The target was D-inositol 3-phosphate glycosyltransferase from a Chloroflexota bacterium, possibly a single domain of it: MPADEIDRWYAEATLLVFPTLFEGFGLPVLEAMSAGCPVLCTDLPVLHEVGGDAATYVDSRDPQALADAIVALLDDPQERARLSAAGIVRAAEFSWERTARQTLATLRATARPRRA

The starting binder was a 72-residue minibinder: MSALARLRRRMVREASEEFSSDGDPIVIVFGIPEDEVEERAEELRRLLPSSRVFRYGPNSLIIARPLRRAAR

Modelled complex:
């Protein structure tokens, strides 16, 4: 129920905050970036791997730092616009990386390239 | 009408008209364990006095900051 609704919210929200302290693939970060929604998320290696330079990172264990980061982004429309545009690019790059990895695996499994 | 527009209308009603229905920033905080959502909401209300914090579903909060008001 809520997961379905949250996908629609990415496109319209001013900011997504993903303050998880747990591992897992950063799918919500990627989804928000694909929709052009600026992202603020926890400073974890896995989330850096997904978001790159297209997200803002914070120590979510520090409530004051989290609150300060939220306010800073709400008060900085230029940075939000930058994150939005960068996020769309980053999400596309991430998909291309996966596609390339799948293509390489297919070539190794099925034979040599078909083009000269 | 978009889902966000419906949410904004509900929030205006529940927050006693402290929000503009046009363009007030809406923040979605997603991925909070269900048993921590209320604690996180109280924390954010204390730290963000000019904003309103609402629970939305079992694992998320909505933060809305009225553009024309300073709340305490």
């Amino acid at each position: 129920m809520p997961a379905d609704e949250i996908d629609r919210w990415y496109a319209e929200a001013t900011l997504l905050v993903f303050p998880t302290l747990f591992e897992g693939f950063g799918l919500p970060v990627l989804e928000a970036m694909s929709a052009g929604c600026p992202v603020l998320c926890t400073d974890l290696p896995v989330l850096h791997e997904v978001g790159g330079d297209a997200a803002t990172y914070v120590d979510s264990r520090d409530p004051q730092a989290l609150a300060d980061a939220i306010v800073a982004l709400l008060d900085d429309p230029q940075e939000r616009a930058r994150l939005s545009a960068a996020g769309i690019v980053r999400a596309a790059e991430f998909s291309w990386e996966r596609t390339a990895r799948q293509t390489l695996a297919t070539l190794r499994a099925t034979a040599r390239p078909r083009r000269a | 009408m978009s889902a966000l527009a419906r949410l904004r209308r509900r929030m205006v009603r529940e927050a006693s008209e402290e929000f503009s229905s046009d363009g007030d920033p809406i923040v979605i905080v997603f991925g909070i364990p269900e048993d921590e959502v209320e604690e996180r909401a109280e924390e954010l209300r204390r730290l963000l006095p000019s904003s309103r914090v609402f629970r939305y579903g079992p694992n998320s909060l909505i933060i809305a900051r009225p553009l024309r008001r300073a709340a305490r």

The site comprised a target strand, Leu15 to Phe18, and its neighbouring loops and helices. The binder's first strand paired with it through backbone hydrogen bonds, while the binder's second helix lay against target Pro63, Gln64 and Ala67. All structures and changes in binding were computational predictions, unconfirmed by measurement.

The first candidate introduced asparagine in place of Phe30 and phenylalanine in place of Leu44, and tighter binding was predicted. In the binder's first strand, Asn30 kept the backbone bond to target Val17 but traded packing on Phe18 and Pro28 for a hydrogen bond to Tyr10. In the second helix, Leu44 had only grazed target Ile70, whereas the larger ring reached Leu66 and Ile70, plausibly filling hydrophobic space. The pose shifted, and binder Arg65 lost its salt bridge to target Asp75. Neither mutation could be credited alone, and both passed into the parent sequence.

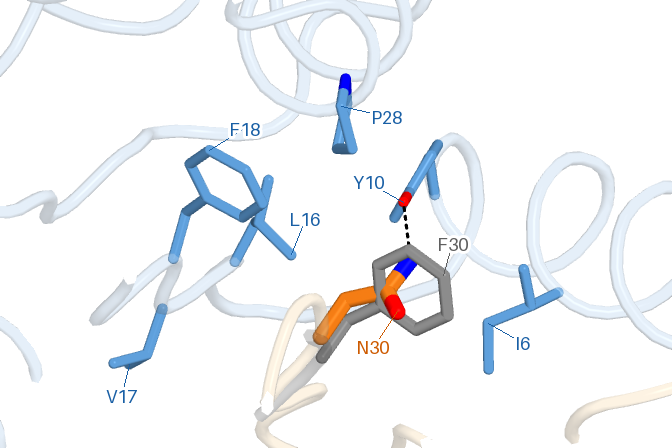
Asparagine (orange) in place of Phe30 (gray), with target residues including Tyr10, Val17 and Phe18 in blue. Each close-up shows one of several predicted models, with close polar atoms joined by dashes; a bond that most other predictions lack is treated as absent in the text.

With histidine in place of Phe44, phenylalanine in place of Leu47 and glutamate in place of Arg69, binding was expected to be poorer. The binder adopted a different pose, with positions 44 and 47 leaving the target's Pro63–Ile70 surface for Trp9, to which His44 hydrogen-bonded. Loop position 69 lost a marginal contact with target Val71. A polar ring and a bulkier neighbour may have fitted the original surface badly.

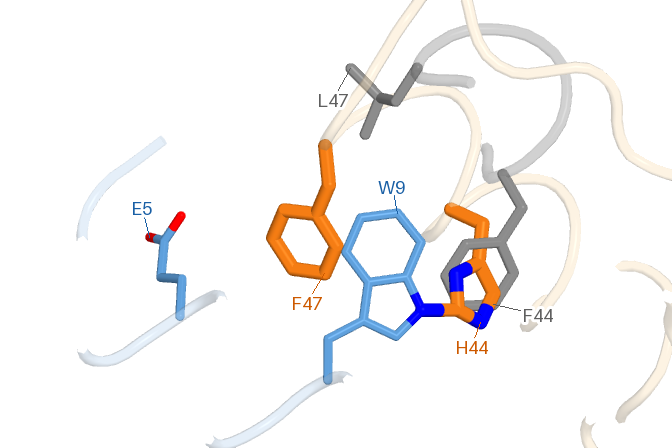
Histidine in place of Phe44 and phenylalanine in place of Leu47 near target Glu5 and Trp9, with the old binder laid onto the new pose.

Under leucine in place of Pro25 and phenylalanine in place of Asn30, predicted binding was essentially unaffected. Leu25 touched target Thr14 and Leu74 as proline had, and Phe30 regained Phe18 and Pro28 at the expense of the Tyr10 hydrogen bond. Position 30 thus appeared to accept either chemistry. The parent sequence was retained.

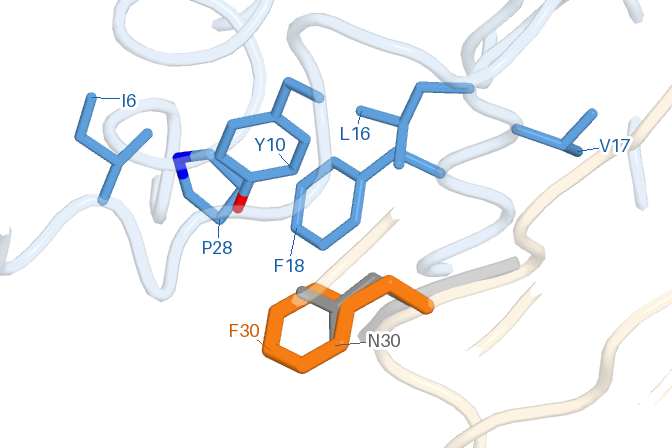
Phenylalanine in place of Asn30, beside target Tyr10, Phe18 and Pro28.

Introducing phenylalanine in place of Leu4, methionine in place of Ala5 and glutamate in place of Pro25 tightened predicted binding. In the first helix, position 4 gained a contact with target Trp9, while position 5 still had none. Glu25 kept target Thr14 but lost Leu74. Binder Ile26 gained a backbone bond to target Leu15, and the Arg65 salt bridge returned. Aromatic packing or a more regular strand without proline may have helped, although the same bonds had appeared in the preceding candidate without benefit. This design became the parent sequence.

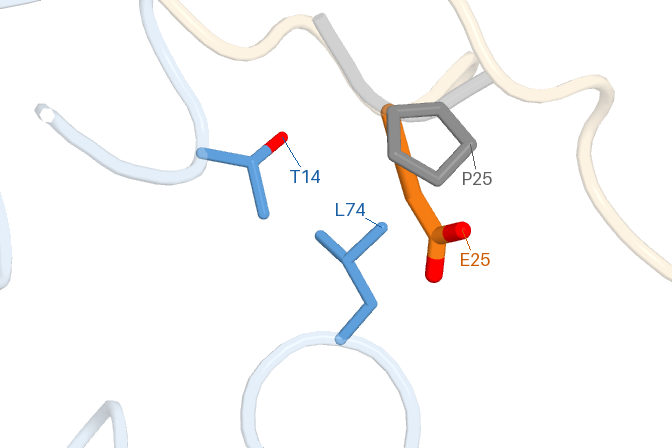
Glutamate in place of Pro25, beside target Thr14 and Leu74.

With arginine in place of both Ser16 and Leu67, binding was likely to be comparable. Neither original residue had held the target steadily. Arg16, in the first helix, formed a salt bridge with target Glu12, while loop residue Arg67 remained free and binder Leu7 lost target Trp9. The ion pair may have gained little over interaction with water, and the parent sequence stood.

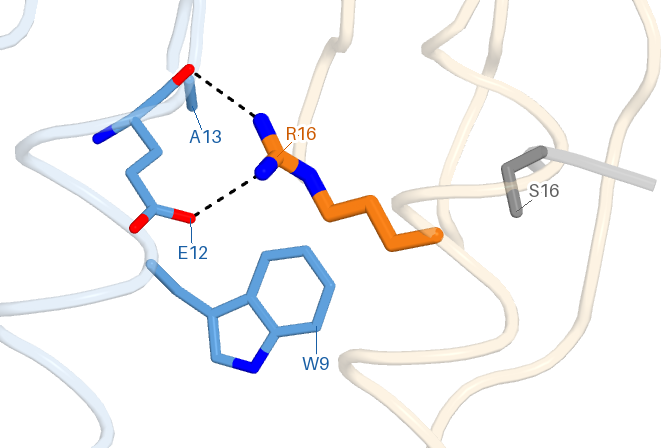
Arginine in place of Ser16 near target Trp9 and Glu12, with the old binder laid onto the new pose.

Under phenylalanine in place of both Arg8 and Glu25, predicted binding was far worse. Binder Arg8 had lacked a steady partner and Glu25 had rested on target Thr14, but this candidate could not be placed reliably, so no new contacts could explain the loss.

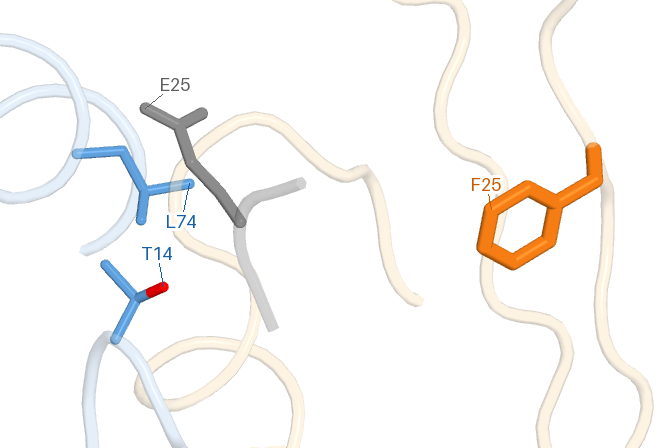
Phenylalanine in place of Glu25 near target Thr14 and Leu74, with the variant laid onto the earlier pose.

Introducing valine in place of Arg8, leucine in place of Ile28 and isoleucine in place of Arg40 loosened predicted binding. Position 8 remained out of contact. Leu28, in the paired strand, kept its backbone bonds and its packing on target Tyr10 and Leu16, but lost Trp9 and Ala13. In the second helix, Arg40 had hydrogen-bonded to the backbone of target Ser60, which an isoleucine side chain cannot do. Either loss might have contributed.

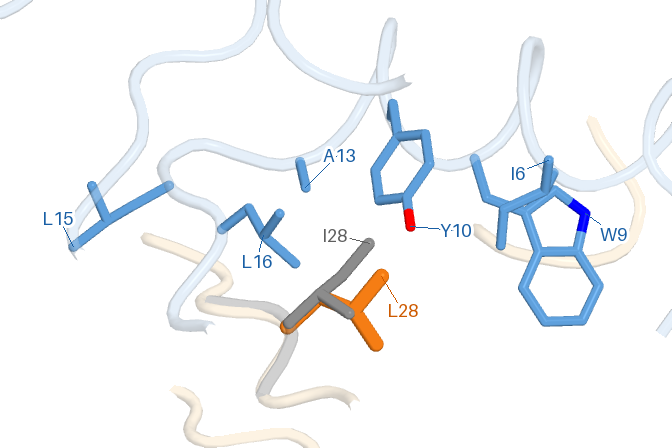
Leucine in place of Ile28, among target Trp9, Tyr10, Ala13 and Leu16.

When arginine was placed at both Ser16 and Glu39, binding was expected to be similar to that of the parent sequence, which was kept. Arg16 again paired with target Glu12, but binder Phe4 and Leu7 left Trp9, perhaps offsetting the gain. Position 39, in the second helix, had no steady partner with either charge.

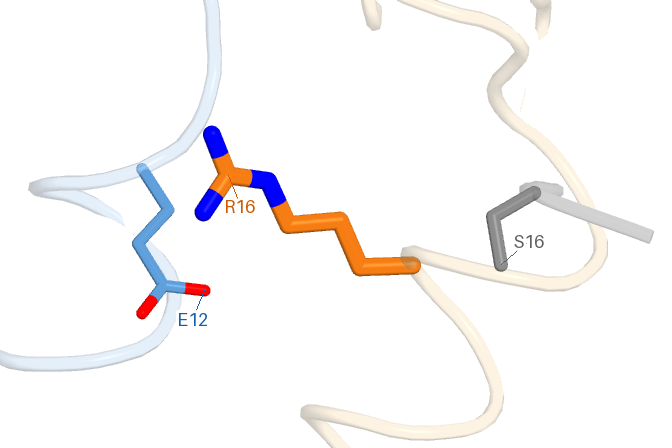
Arginine in place of Ser16 near target Glu12, with the old binder laid onto the new pose.

Under arginine in place of both Ser16 and Glu42, predicted binding was again little changed. Here Arg16 bonded to the backbone of target Glu12, and position 42 stayed out of contact. Binder Phe4 and Leu7 lost target Trp9, and the binder's Arg8 approached the target's own Arg8, a pairing of like charges. The first helix seemed able to rearrange at little cost.

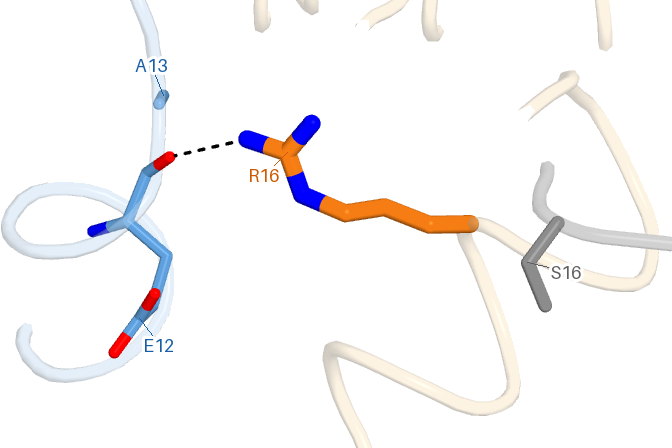
Arginine in place of Ser16 near target Glu12 and Ala13, with the old binder laid onto the new pose.

Introducing phenylalanine in place of Ala3 and methionine in place of Leu48 left predicted binding steady. Position 3 exchanged a glancing contact with target Glu5 for one with Trp9. Just beyond the second helix, the longer, flexible methionine extended from target Ala67 to Ile70 and Val71, while binder Leu7 lost Trp9. The wider hydrophobic coverage brought no evident net gain, and neither mutation was kept.

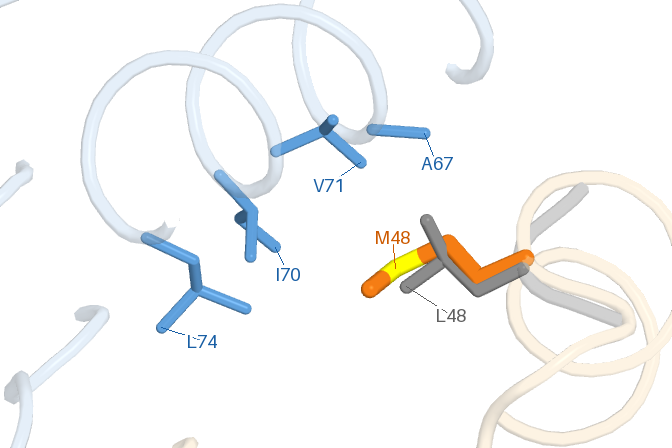
Methionine in place of Leu48, beside target Ala67, Ile70 and Val71.

With methionine in place of Phe4, lysine in place of Met11 and leucine in place of Ile28, binding was likely to match that of the parent sequence, which remained in use. Position 4 lost target Trp9, and position 11 newly touched target Arg8. Leu28 kept its backbone bonds and most of its packing, exchanging target Leu16 for Ile6. Either aliphatic isomer appeared acceptable there.

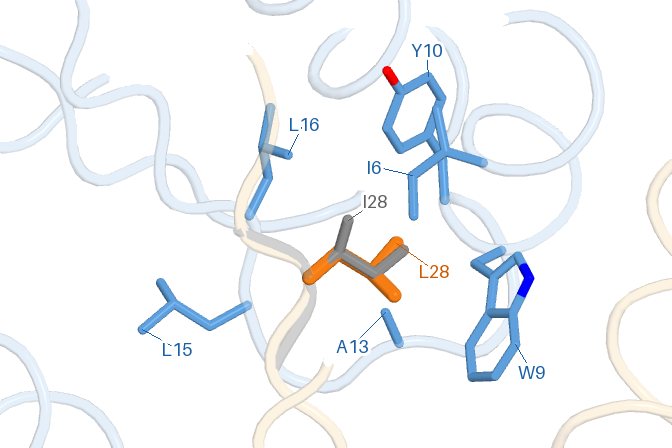
Leucine in place of Ile28, among target Ile6, Trp9, Tyr10 and Ala13.

Under arginine in place of Ser16, leucine in place of Ile28 and leucine in place of Ala41, predicted binding was about the same. Arg16 reached target Trp9 and Glu12, and position 41 stayed clear of the target. Leu28 lost target Trp9 and Ala13, as it had alongside Val8 and Ile40, which suggested that those partners better explained the earlier decline. The parent sequence was unchanged.

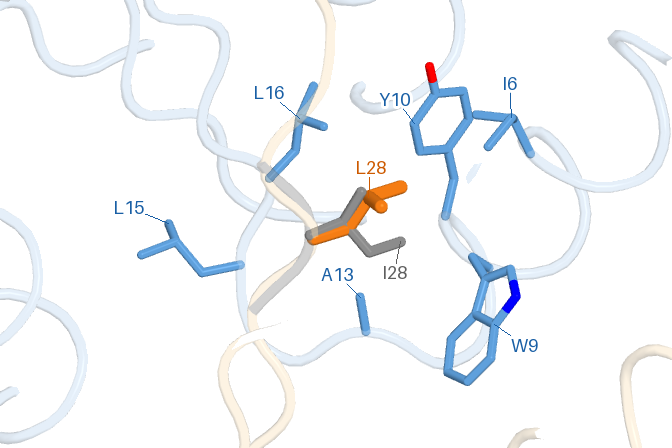
Leucine in place of Ile28, with target Trp9, Tyr10, Ala13 and Leu16.

Introducing methionine in place of Leu7 and glutamate in place of Arg8 gave steady predicted binding, and neither was adopted. Binder positions 4 and 7 both lost target Trp9, implying that this packing was dispensable. Position 8 remained without a partner, and its tolerance of charge reversal argued against a need for arginine, though hydrophobic residues there might still have been harmful.

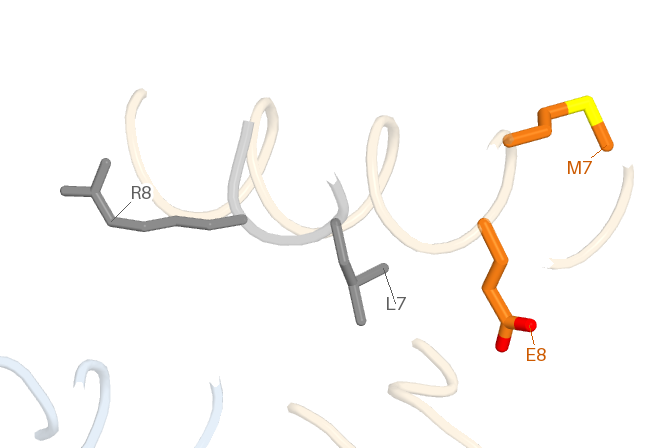
Methionine in place of Leu7 and glutamate in place of Arg8, with the old binder laid onto the new pose and no target residue close enough to draw.

With arginine in place of Glu25 and lysine in place of Ile63, binding was expected to be much poorer. Arg25 kept target Thr14 and gained packing and a hydrogen bond at Leu74, but lay near the like charge of target Arg80. In the third strand, lysine brought a charge close to hydrophobic target Ile70 and Leu74, where isoleucine had only skimmed Ile70. The backbone bond from binder Ile26 to target Leu15 also disappeared. Repulsion and an ill-placed charge were both plausible causes.

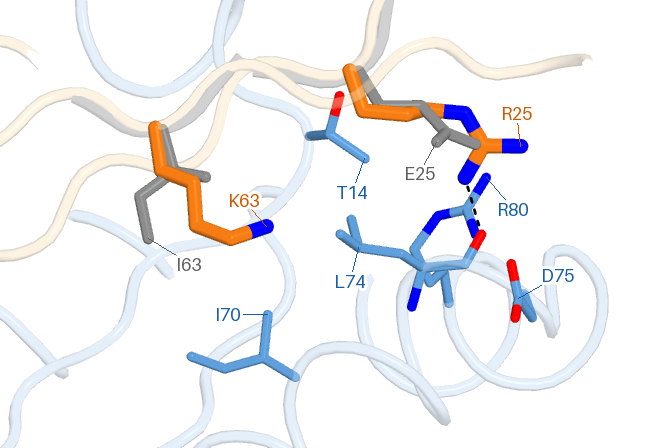
Arginine in place of Glu25 and lysine in place of Ile63, with target Thr14, Ile70, Leu74 and Arg80.

Under leucine in place of Ile32, phenylalanine in place of Arg40 and isoleucine in place of Leu47, predicted binding was far worse. Loop residue Leu32 settled more firmly on target Pro19, and Phe40 exchanged the Ser60 hydrogen bond for packing on Leu66. Ile47 kept target Gln64 and Ala67 but lost Pro63, and binder Leu48 lost Ala67. Branching near the backbone may have unseated the helix, although removal of Arg40 had also accompanied an earlier decline.

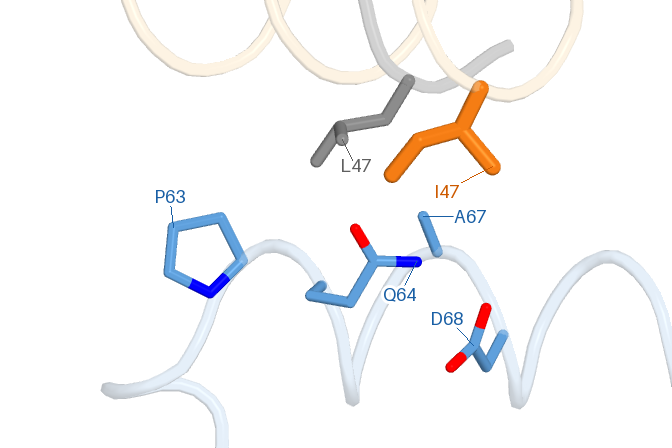
Isoleucine in place of Leu47, beside target Pro63, Gln64 and Ala67.

Introducing valine in place of Leu7 and arginine in place of Phe44 gave much looser predicted binding. Position 7 lost target Trp9, a loss tolerated elsewhere. Arg44 left target Leu66 and Ile70 for Trp9 in a different pose, much as histidine had, suggesting that this hydrophobic patch disfavoured polar side chains.

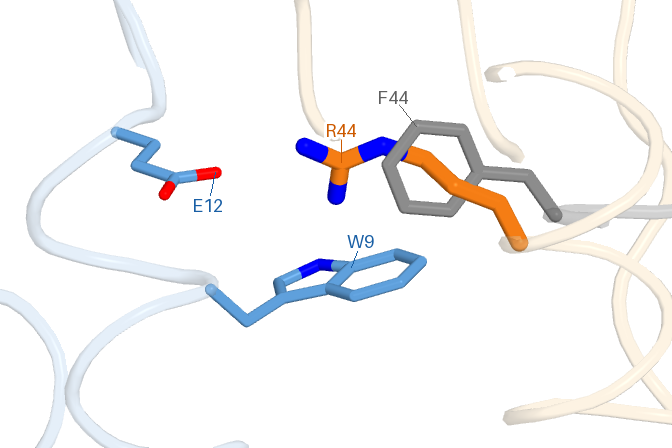
Arginine in place of Phe44 near target Trp9 and Glu12, with the old binder laid onto the new pose.

The best design was therefore the fourth candidate, carrying Phe4, Met5, Glu25, Asn30 and Phe44. It was predicted to bind better than the starting binder, through a confidently modelled interface.

Its sequence was: MSAFMRLRRRMVREASEEFSSDGDEIVIVNGIPEDEVEERAEEFRRLLPSSRVFRYGPNSLIIARPLRRAAR

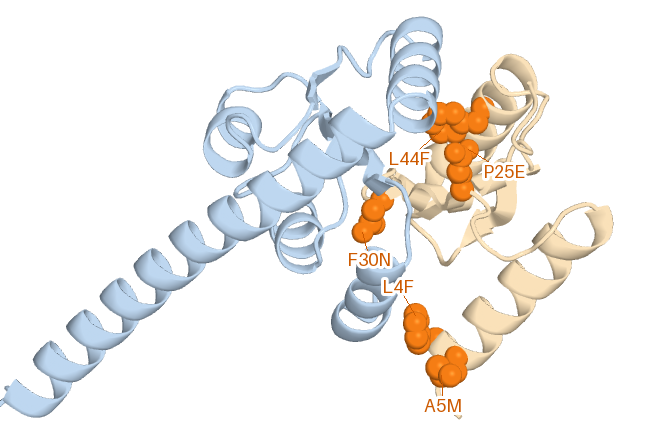
The final complex, with the target pale blue, the binder pale orange and side chains differing from the start as orange spheres.

Overall, the predictions favoured a binder strand, residues 26 to 30, paired with target Thr14 to Val17, with aliphatic side chains at 26 to 29 and either asparagine or phenylalanine at 30. Beside it, they favoured phenylalanine at 44 against target Leu66 and Ile70, leucine at 47, leucine or methionine at 48, and arginine at 40 reaching the backbone of target Ser60. Extra first-helix contacts with target Trp9 or Glu12 seemed optional. The changes to avoid, each inferred from combined mutations, were polar residues at 44, isoleucine or phenylalanine at 40 or 47, arginine or phenylalanine at 25, lysine at 63, and possibly hydrophobic residues at 8.